Mutating a minibinder against the HTH-type transcriptional repressor GlaR

GlaR target: MAKDNTQVTTLVQRLGSMIIAGDFRPGERLLEDTLTEEMGLGRTPLREALLVLQGQGMIDRRKGWYVPETRPAEVPNLFEARAVAEEALAVLATRRGGPDLAVQLEQLCDRMETYPDISRAELNALNQTFHEAIRDAAANPHIAEFWDRAQFRHWQLRLPIMFSQDQILMAHTEHRRIADAVSAGQADAAGAAARAHVEATARIVTEALETVRM

Starting binder: MKKFTEDYREKFAKYIKDIKEVYDVFDELAKQNPGGVDQKELNKAAKALQEIYDKSKKLAKKSNDGVNKSPYKELKGLYTEMRSIVKDFQVY

Here is the predicted structure of the unmutated complex.
Amino acid sequence: MAKDNTQVTTLVQRLGSMIIAGDFRPGERLLEDTLTEEMGLGRTPLREALLVLQGQGMIDRRKGWYVPETRPAEVPNLFEARAVAEEALAVLATRRGGPDLAVQLEQLCDRMETYPDISRAELNALNQTFHEAIRDAAANPHIAEFWDRAQFRHWQLRLPIMFSQDQILMAHTEHRRIADAVSAGQADAAGAAARAHVEATARIVTEALETVRM
Amino acid sequence: MKKFTEDYREKFAKYIKDIKEVYDVFDELAKQNPGGVDQKELNKAAKALQEIYDKSKKLAKKSNDGVNKSPYKELKGLYTEMRSIVKDFQVY
Repeated sequence: MAKDNTQVTTLVQRLGSMIIAGDFRPGERLLEDTLTEEMGLGRTPLREALLVLQGQGMIDRRKGWYVPETRPAEVPNLFEARAVAEEALAVLATRRGGPDLAVQLEQLCDRMETYPDISRAELNALNQTFHEAIRDAAANPHIAEFWDRAQFRHWQLRLPIMFSQDQILMAHTEHRRIADAVSAGQADAAGAAARAHVEATARIVTEALETVRM
Repeated sequence: MKKFTEDYREKFAKYIKDIKEVYDVFDELAKQNPGGVDQKELNKAAKALQEIYDKSKKLAKKSNDGVNKSPYKELKGLYTEMRSIVKDFQVY
């Protein structure tokens, strides 16, 4: 029992990390026989790990095990989920995060606004850090898990989305509105700003995906 | 044993198809962004993806229709490299 739980937990972490890293193609069918052979695994602990991953939303169970794939048609629903989650996270983060959060967010805004002196890759990494700081300061693991699942599904889209320079400048303004509301202790304003930011991002992403797919 | 061979054939084809699709998108983005802010990064990404796609095609020839699974590990490494490049441009 305890040995089986430890082995399953290790396999969940190992497979989960591989999925997040992109080691498996979105939509790939995972065959138990192939995984046991390639990874040197026992079949029973592998099945248990796959069931745990399914419960976490990182594996789909249909007629077989599949790595999730996000189609462009799903994107509006993912952003609706993100908008709800990020609004709630910003409200809670403003109430719970203290002055250190406000300083952190302002510094991240300062760094992002040095674009294009920093690369697009660094800009995107700073954006991720900004939202993760809010998620963590909210101190609600249930809402954080919901946000994490939506972020994972966005990653399974696999196609690039390029913001124009004007769109990036607007995103900077949106980040500042969130950070300013947090700094002022205005929880509802921070939530509203976070939601508006996600909705603006959703419009850009949805439009870009229609252009590429056409 | 025959099941493993068929699995690797399908994986090769699907991986290469995804790599080609991503390369085609980046190549188009780089061509339609002349003189734009990210042009240098886009050109670098498109070149890297072209090399990944070229290598993936060579690995497909080495696979001998899925019988030789040794090139599959290398193909997965190329796929992960491609996903890292996409992440740099994908908005959250």

Every structure and binding effect described here was predicted by computation, not measured.

1. The first candidate made K11M+Y79P in the starting design, the initial reference. Binder Lys11 had formed a salt bridge with target Glu28, and Tyr79 had rested against target Arg25 and Pro26. Predicted affinity fell sharply, and no reliable complex emerged. Proline probably disrupted helix 3, while methionine could not replace the charge pair.

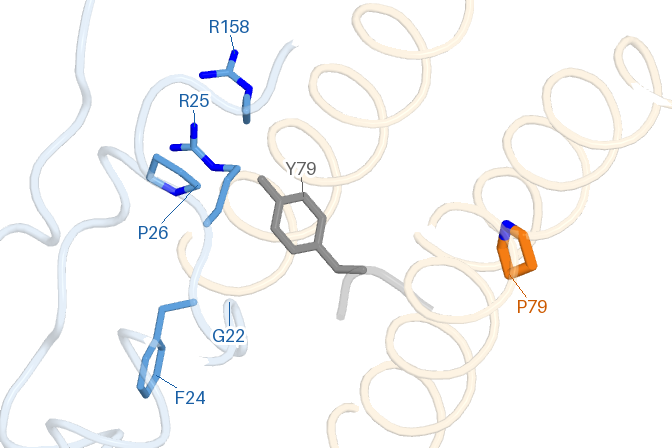
Y79P overlaid on the earlier pose near target Arg25 and Pro26, with the old side chain gray, the new one orange and target residues blue. These views use one predicted model apiece and draw its polar contacts as dashes; the text goes by what most predictions agree on, which may be fewer bonds.

2. D18S+Y92A replaced binder Asp18, salt-bridged to target Arg158, and Tyr92, which lay against target Gln128. Predicted binding was weaker. Ala92 reached target Arg82 and Trp155, but Ser18 only grazed target Arg25 and Arg158, so the lost charge pair may have outweighed those gains.

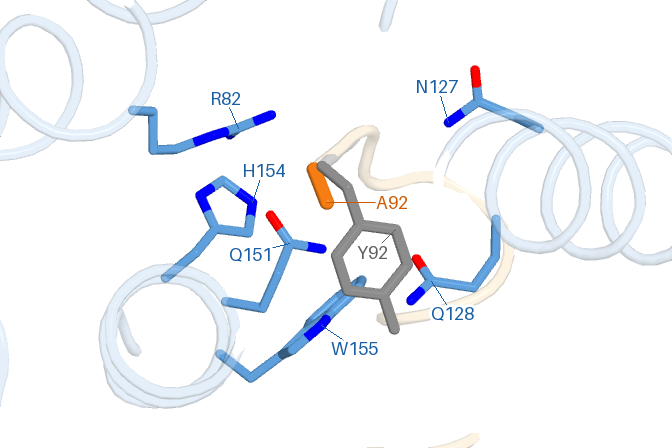
Y92A with target Arg82, Gln128 and Trp155.

3. Before F4V+Y92P, binder Phe4 touched target Asp33 and Tyr92 touched target Gln128. Predicted affinity rose, making this the new reference. Val4 contacted target Asp33 and Thr34, while Pro92 settled against target Asn127 and Phe163. Proline may have steadied the binder's tail, though neither mutation was tested alone.

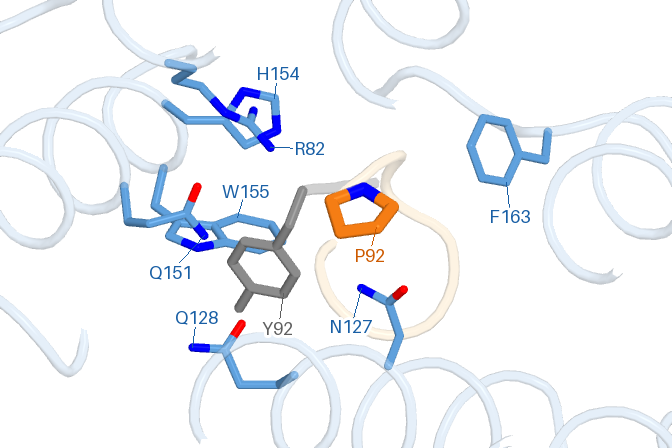
Y92P with target Asn127, Gln128 and Phe163.

4. D18I+F26W altered binder Asp18, now paired with both target Arg25 and Arg158, and Phe26, which leaned on target Pro160. The predicted effect was strongly negative. Trp26 additionally reached target Met162, but Ile18 made neither salt bridge. As with serine, an uncharged residue seemed poorly suited to sit between these arginines.

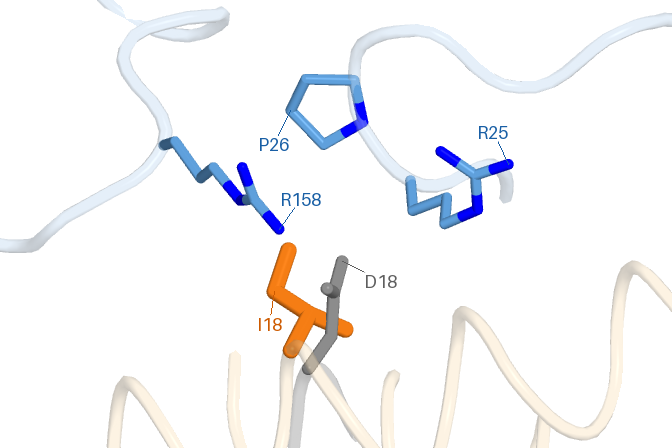
D18I with target Arg25, Pro26 and Arg158.

5. E41S+V86I changed binder Glu41, which skimmed target Ser119 and Arg120, and Val86, which met target Pro160. The pair was predicted to be tolerated, with essentially no change, and the reference stayed. Ile86 kept the proline contact and Ser41 had no stable partner, suggesting that one swap was conservative and the other gave up little.

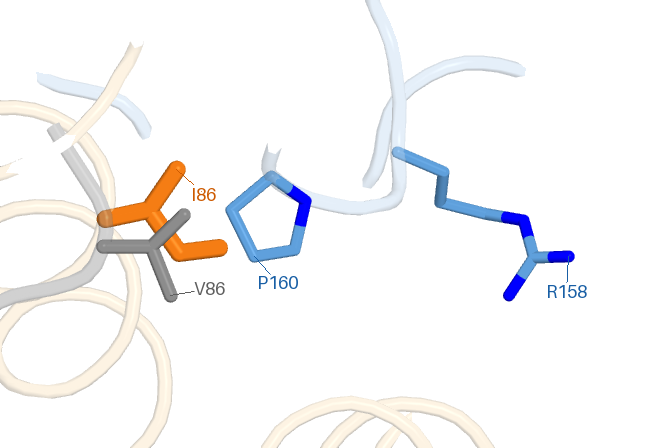
V86I with target Arg158 and Pro160.

6. V4N+K87I replaced binder Val4, beside target Asp33 and Thr34, and Lys87, which lay along target Trp155. This candidate was expected to be a much weaker binder. Ile87 preserved the lysine's contacts, but Asn4 disengaged and binder Asp7 lost target Leu31 and Thr34. Loosening at the start of helix 1 was a plausible cause.

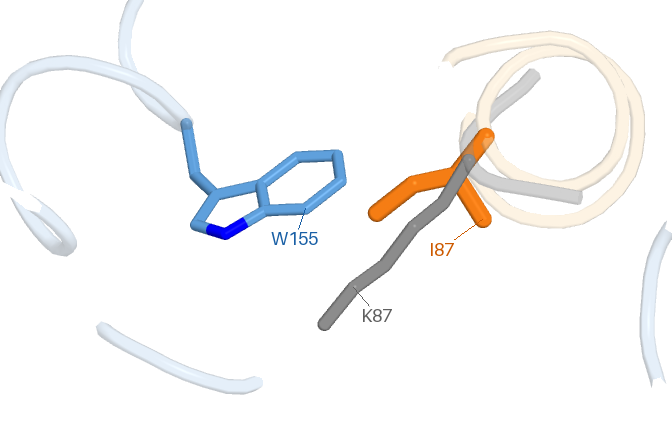
K87I with target Trp155.

7. Next came K11E+V22T+L29K+K69L. Binder Lys11 and Lys69 had paired with target Glu28 and Glu37, respectively. Val22 had brushed target Arg158 and Pro160, and Leu29 had covered target Pro160 and Met162. Predicted affinity fell steeply. The binder docked differently, with no mutated residue in stable contact. Placing an acid opposite Glu28 and a charge on a nonpolar patch probably both contributed.

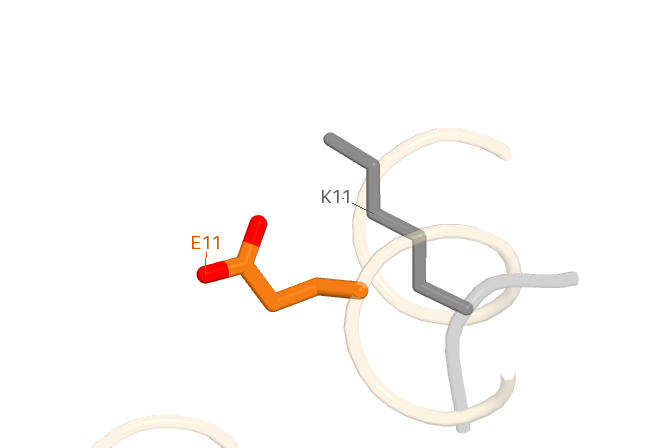
K11E with the old binder overlaid on the new pose and no target residue near enough to draw.

8. In K14R+K76E+Y79R+D88P, the original binder residues had touched, in order, target Arg25, Phe24, the Arg25 and Pro26 pair, and Ala121. The binder's Asp88 backbone had also hydrogen-bonded to target Asn124. The set was predicted to be severely damaging, and the binder could not be placed with confidence. A helical proline and extra positive charge near Arg25 were both suspects.

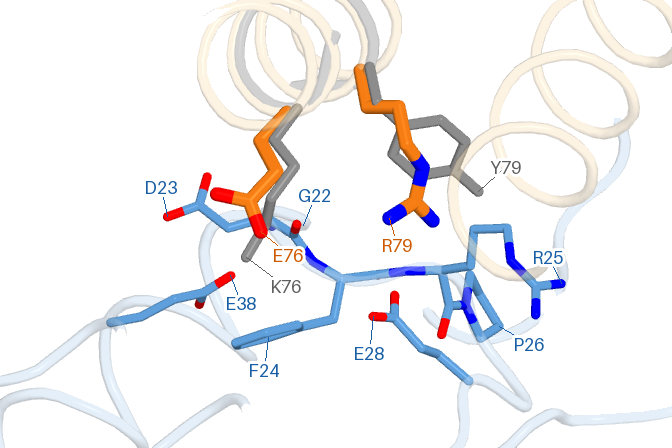
Y79R and K76E overlaid on the earlier pose near target Phe24, Arg25 and Glu38.

9. M1D+E21I+Y79M+V91Q spanned the binder. Met1 had grazed target Glu37, Glu21 had paired with target Arg158, and Tyr79 had covered target Arg25 and Pro26. Val91 had nestled among target Ile161, Met162, Phe163 and Val205. The predicted effect was negative. Asp1 sat near the like-charged target Asp33, Ile21 disengaged, Met79 lost Pro26, and Gln91 kept only Phe163 from that hydrophobic cluster. Any of these could have mattered.

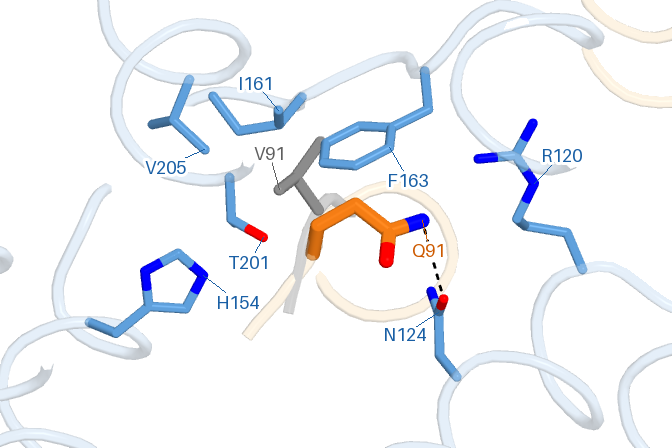
V91Q with target His154, Ile161, Phe163 and Val205.

10. E41R+T80R replaced binder Glu41, lightly touching target Ser119 and Arg120, and Thr80, hydrogen-bonded to target Asp23. Predicted binding was weaker. Arg80 gained a salt bridge to Asp23, but Arg41 lay against Arg120, where repulsion may have outweighed that gain.

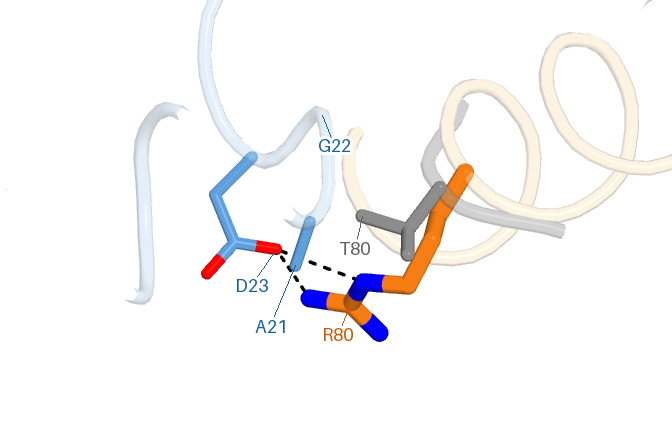
T80R with target Ala21, Gly22 and Asp23.

11. D18Y+L29V+F89H+P92A changed binder Asp18, between target Arg25 and Arg158, along with Leu29 and Phe89, both against target Met162, and Pro92, against target Asn127 and Phe163. Predicted affinity fell a long way, with no trustworthy bound arrangement. Removing the acid while trimming nonpolar surface likely weakened several regions at once.

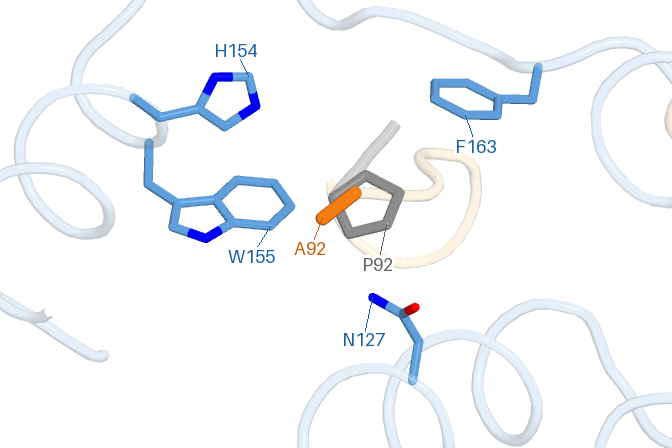
P92A with target Asn127, His154, Trp155 and Phe163.

12. Before D7N+Y8K+K76R+Q90T, binder Asp7 and Tyr8 hydrogen-bonded to target Thr34 and Glu38, respectively. Lys76 touched target Phe24, and Gln90 bonded to the target backbone at Leu159 and Ile161. The combination was predicted to be advantageous and became the reference. Arg76 added a salt bridge to target Glu38, and Thr90 both packed against and bonded to Ile161, while Asn7 and Lys8 made only glancing contact. The gain plausibly came from positions 76 and 90, although no mutation was isolated.

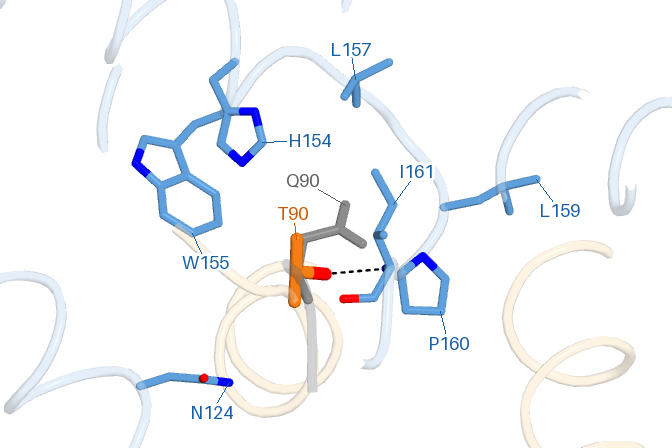
Q90T with target Asn124, Trp155, Leu159 and Ile161.

13. E21K+E41D replaced binder Glu21, paired with target Arg158, and Glu41, now bonded to the backbone of target Arg120. Predicted binding was far weaker. Lys21 merely brushed target Leu159, and the shorter Asp41 lost the hydrogen bond. Since serine at 41 had been tolerated in an earlier background, charge reversal beside Arg158 was the likelier cause.

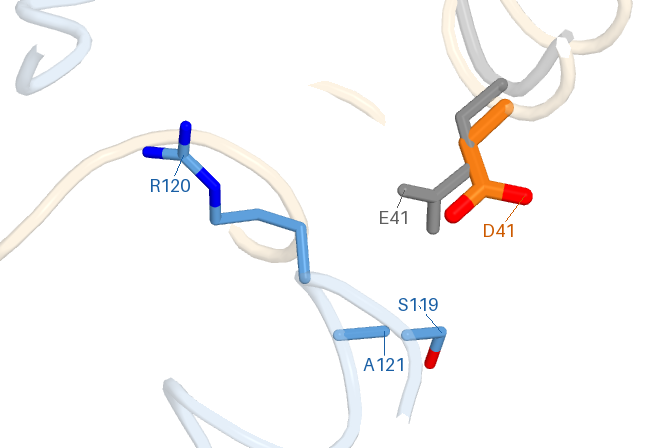
E41D with target Ser119, Arg120 and Ala121.

14. Y15F+Y79K+R83I+T90L came next. Binder Tyr15 had hydrogen-bonded to target Arg25 and Glu28, and Tyr79 had lain across target Phe24, Arg25 and Pro26. Arg83 had bonded to the target backbone at Trp155 and Leu157, and Thr90 at Ile161. The predicted effect was heavily negative, leaving no dependable complex to inspect. Stripping out so many hydrogen-bonding groups was a likely reason.

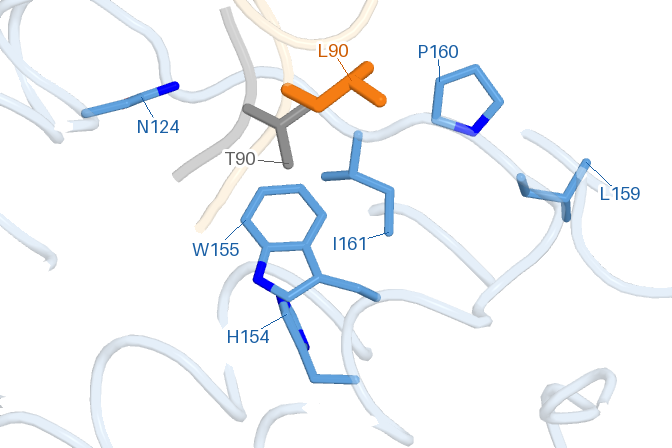
T90L with target Asn124, Trp155 and Ile161.

15. N7H+Y53F changed binder Asn7, which only grazed target Leu31, and Tyr53, which had no lasting target contact. A much weaker binder was expected. The binding orientation changed, with His7 free of the target and Phe53 against target Asp23. The original contacts did not explain so large a loss.

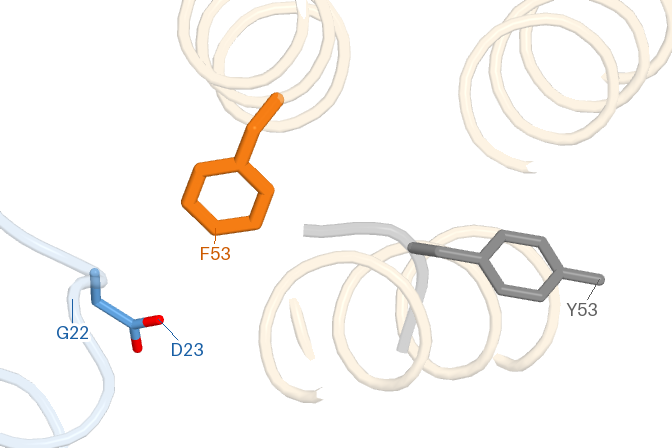
Y53F near target Gly22 and Asp23, with the old binder overlaid on the new pose.

16. N7H+K14D again replaced binder Asn7 near target Leu31, together with Lys14, which lay against target Arg25 despite their like charges. Predicted affinity fell sharply. The binder shifted, and neither new residue held a contact, so Asp14 never paired with Arg25. His7 was shared with the previous candidate and may have been responsible, but it was never tested alone.

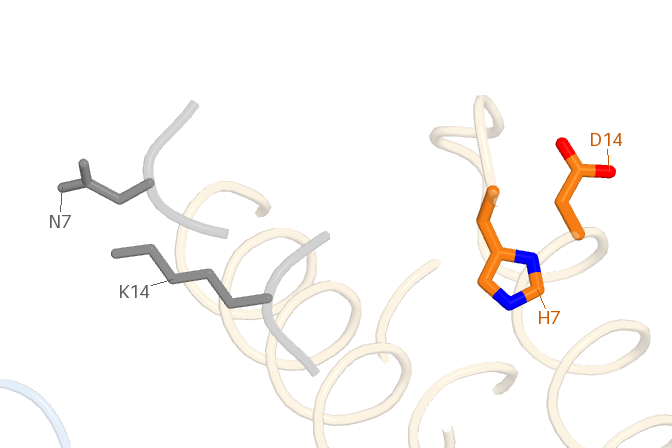
K14D and N7H with the old binder overlaid on the new pose and no target residue near enough to draw.

The best design was candidate 12, which carried F4V+D7N+Y8K+K76R+Q90T+Y92P and was predicted to bind more strongly than the start, with a confidently modelled interface.

Final binder: MKKVTENKREKFAKYIKDIKEVYDVFDELAKQNPGGVDQKELNKAAKALQEIYDKSKKLAKKSNDGVNKSPYKELRGLYTEMRSIVKDFTVP

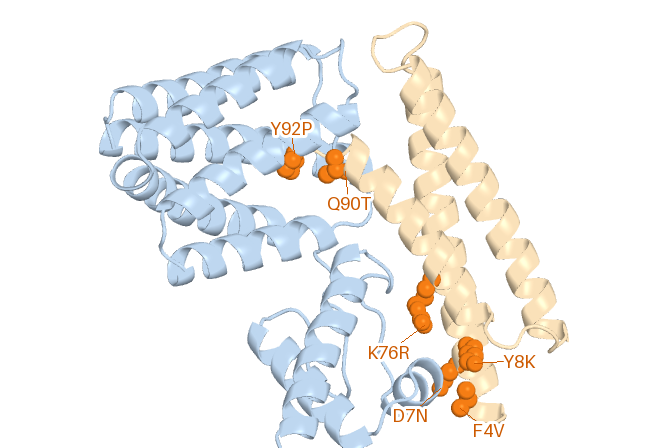
The whole final complex, with the target pale blue, the binder pale orange and side chains that differ from the start as orange spheres.

Because mutations always came in groups, the preferences at single positions remained inferences. On binder helix 1, the predictions favored acids at 18 and 21 facing the target's Arg25 and Arg158 patch, with Lys11 and Tyr15 engaging target Glu28. On helix 3, they favored arginine at 76 reaching target Glu38, an aromatic ring at 79 over target Arg25 and Pro26, and Arg83 bonding to the target backbone.

Around target Pro160 through Phe163, the predictions favored nonpolar binder side chains at 26, 86, 89 and 91, with threonine at 90 and proline ending the tail. They went against combinations that put proline in helix 3, removed or reversed the charges at binder 11, 18 or 21, placed a polar residue at 91, or introduced histidine at 7.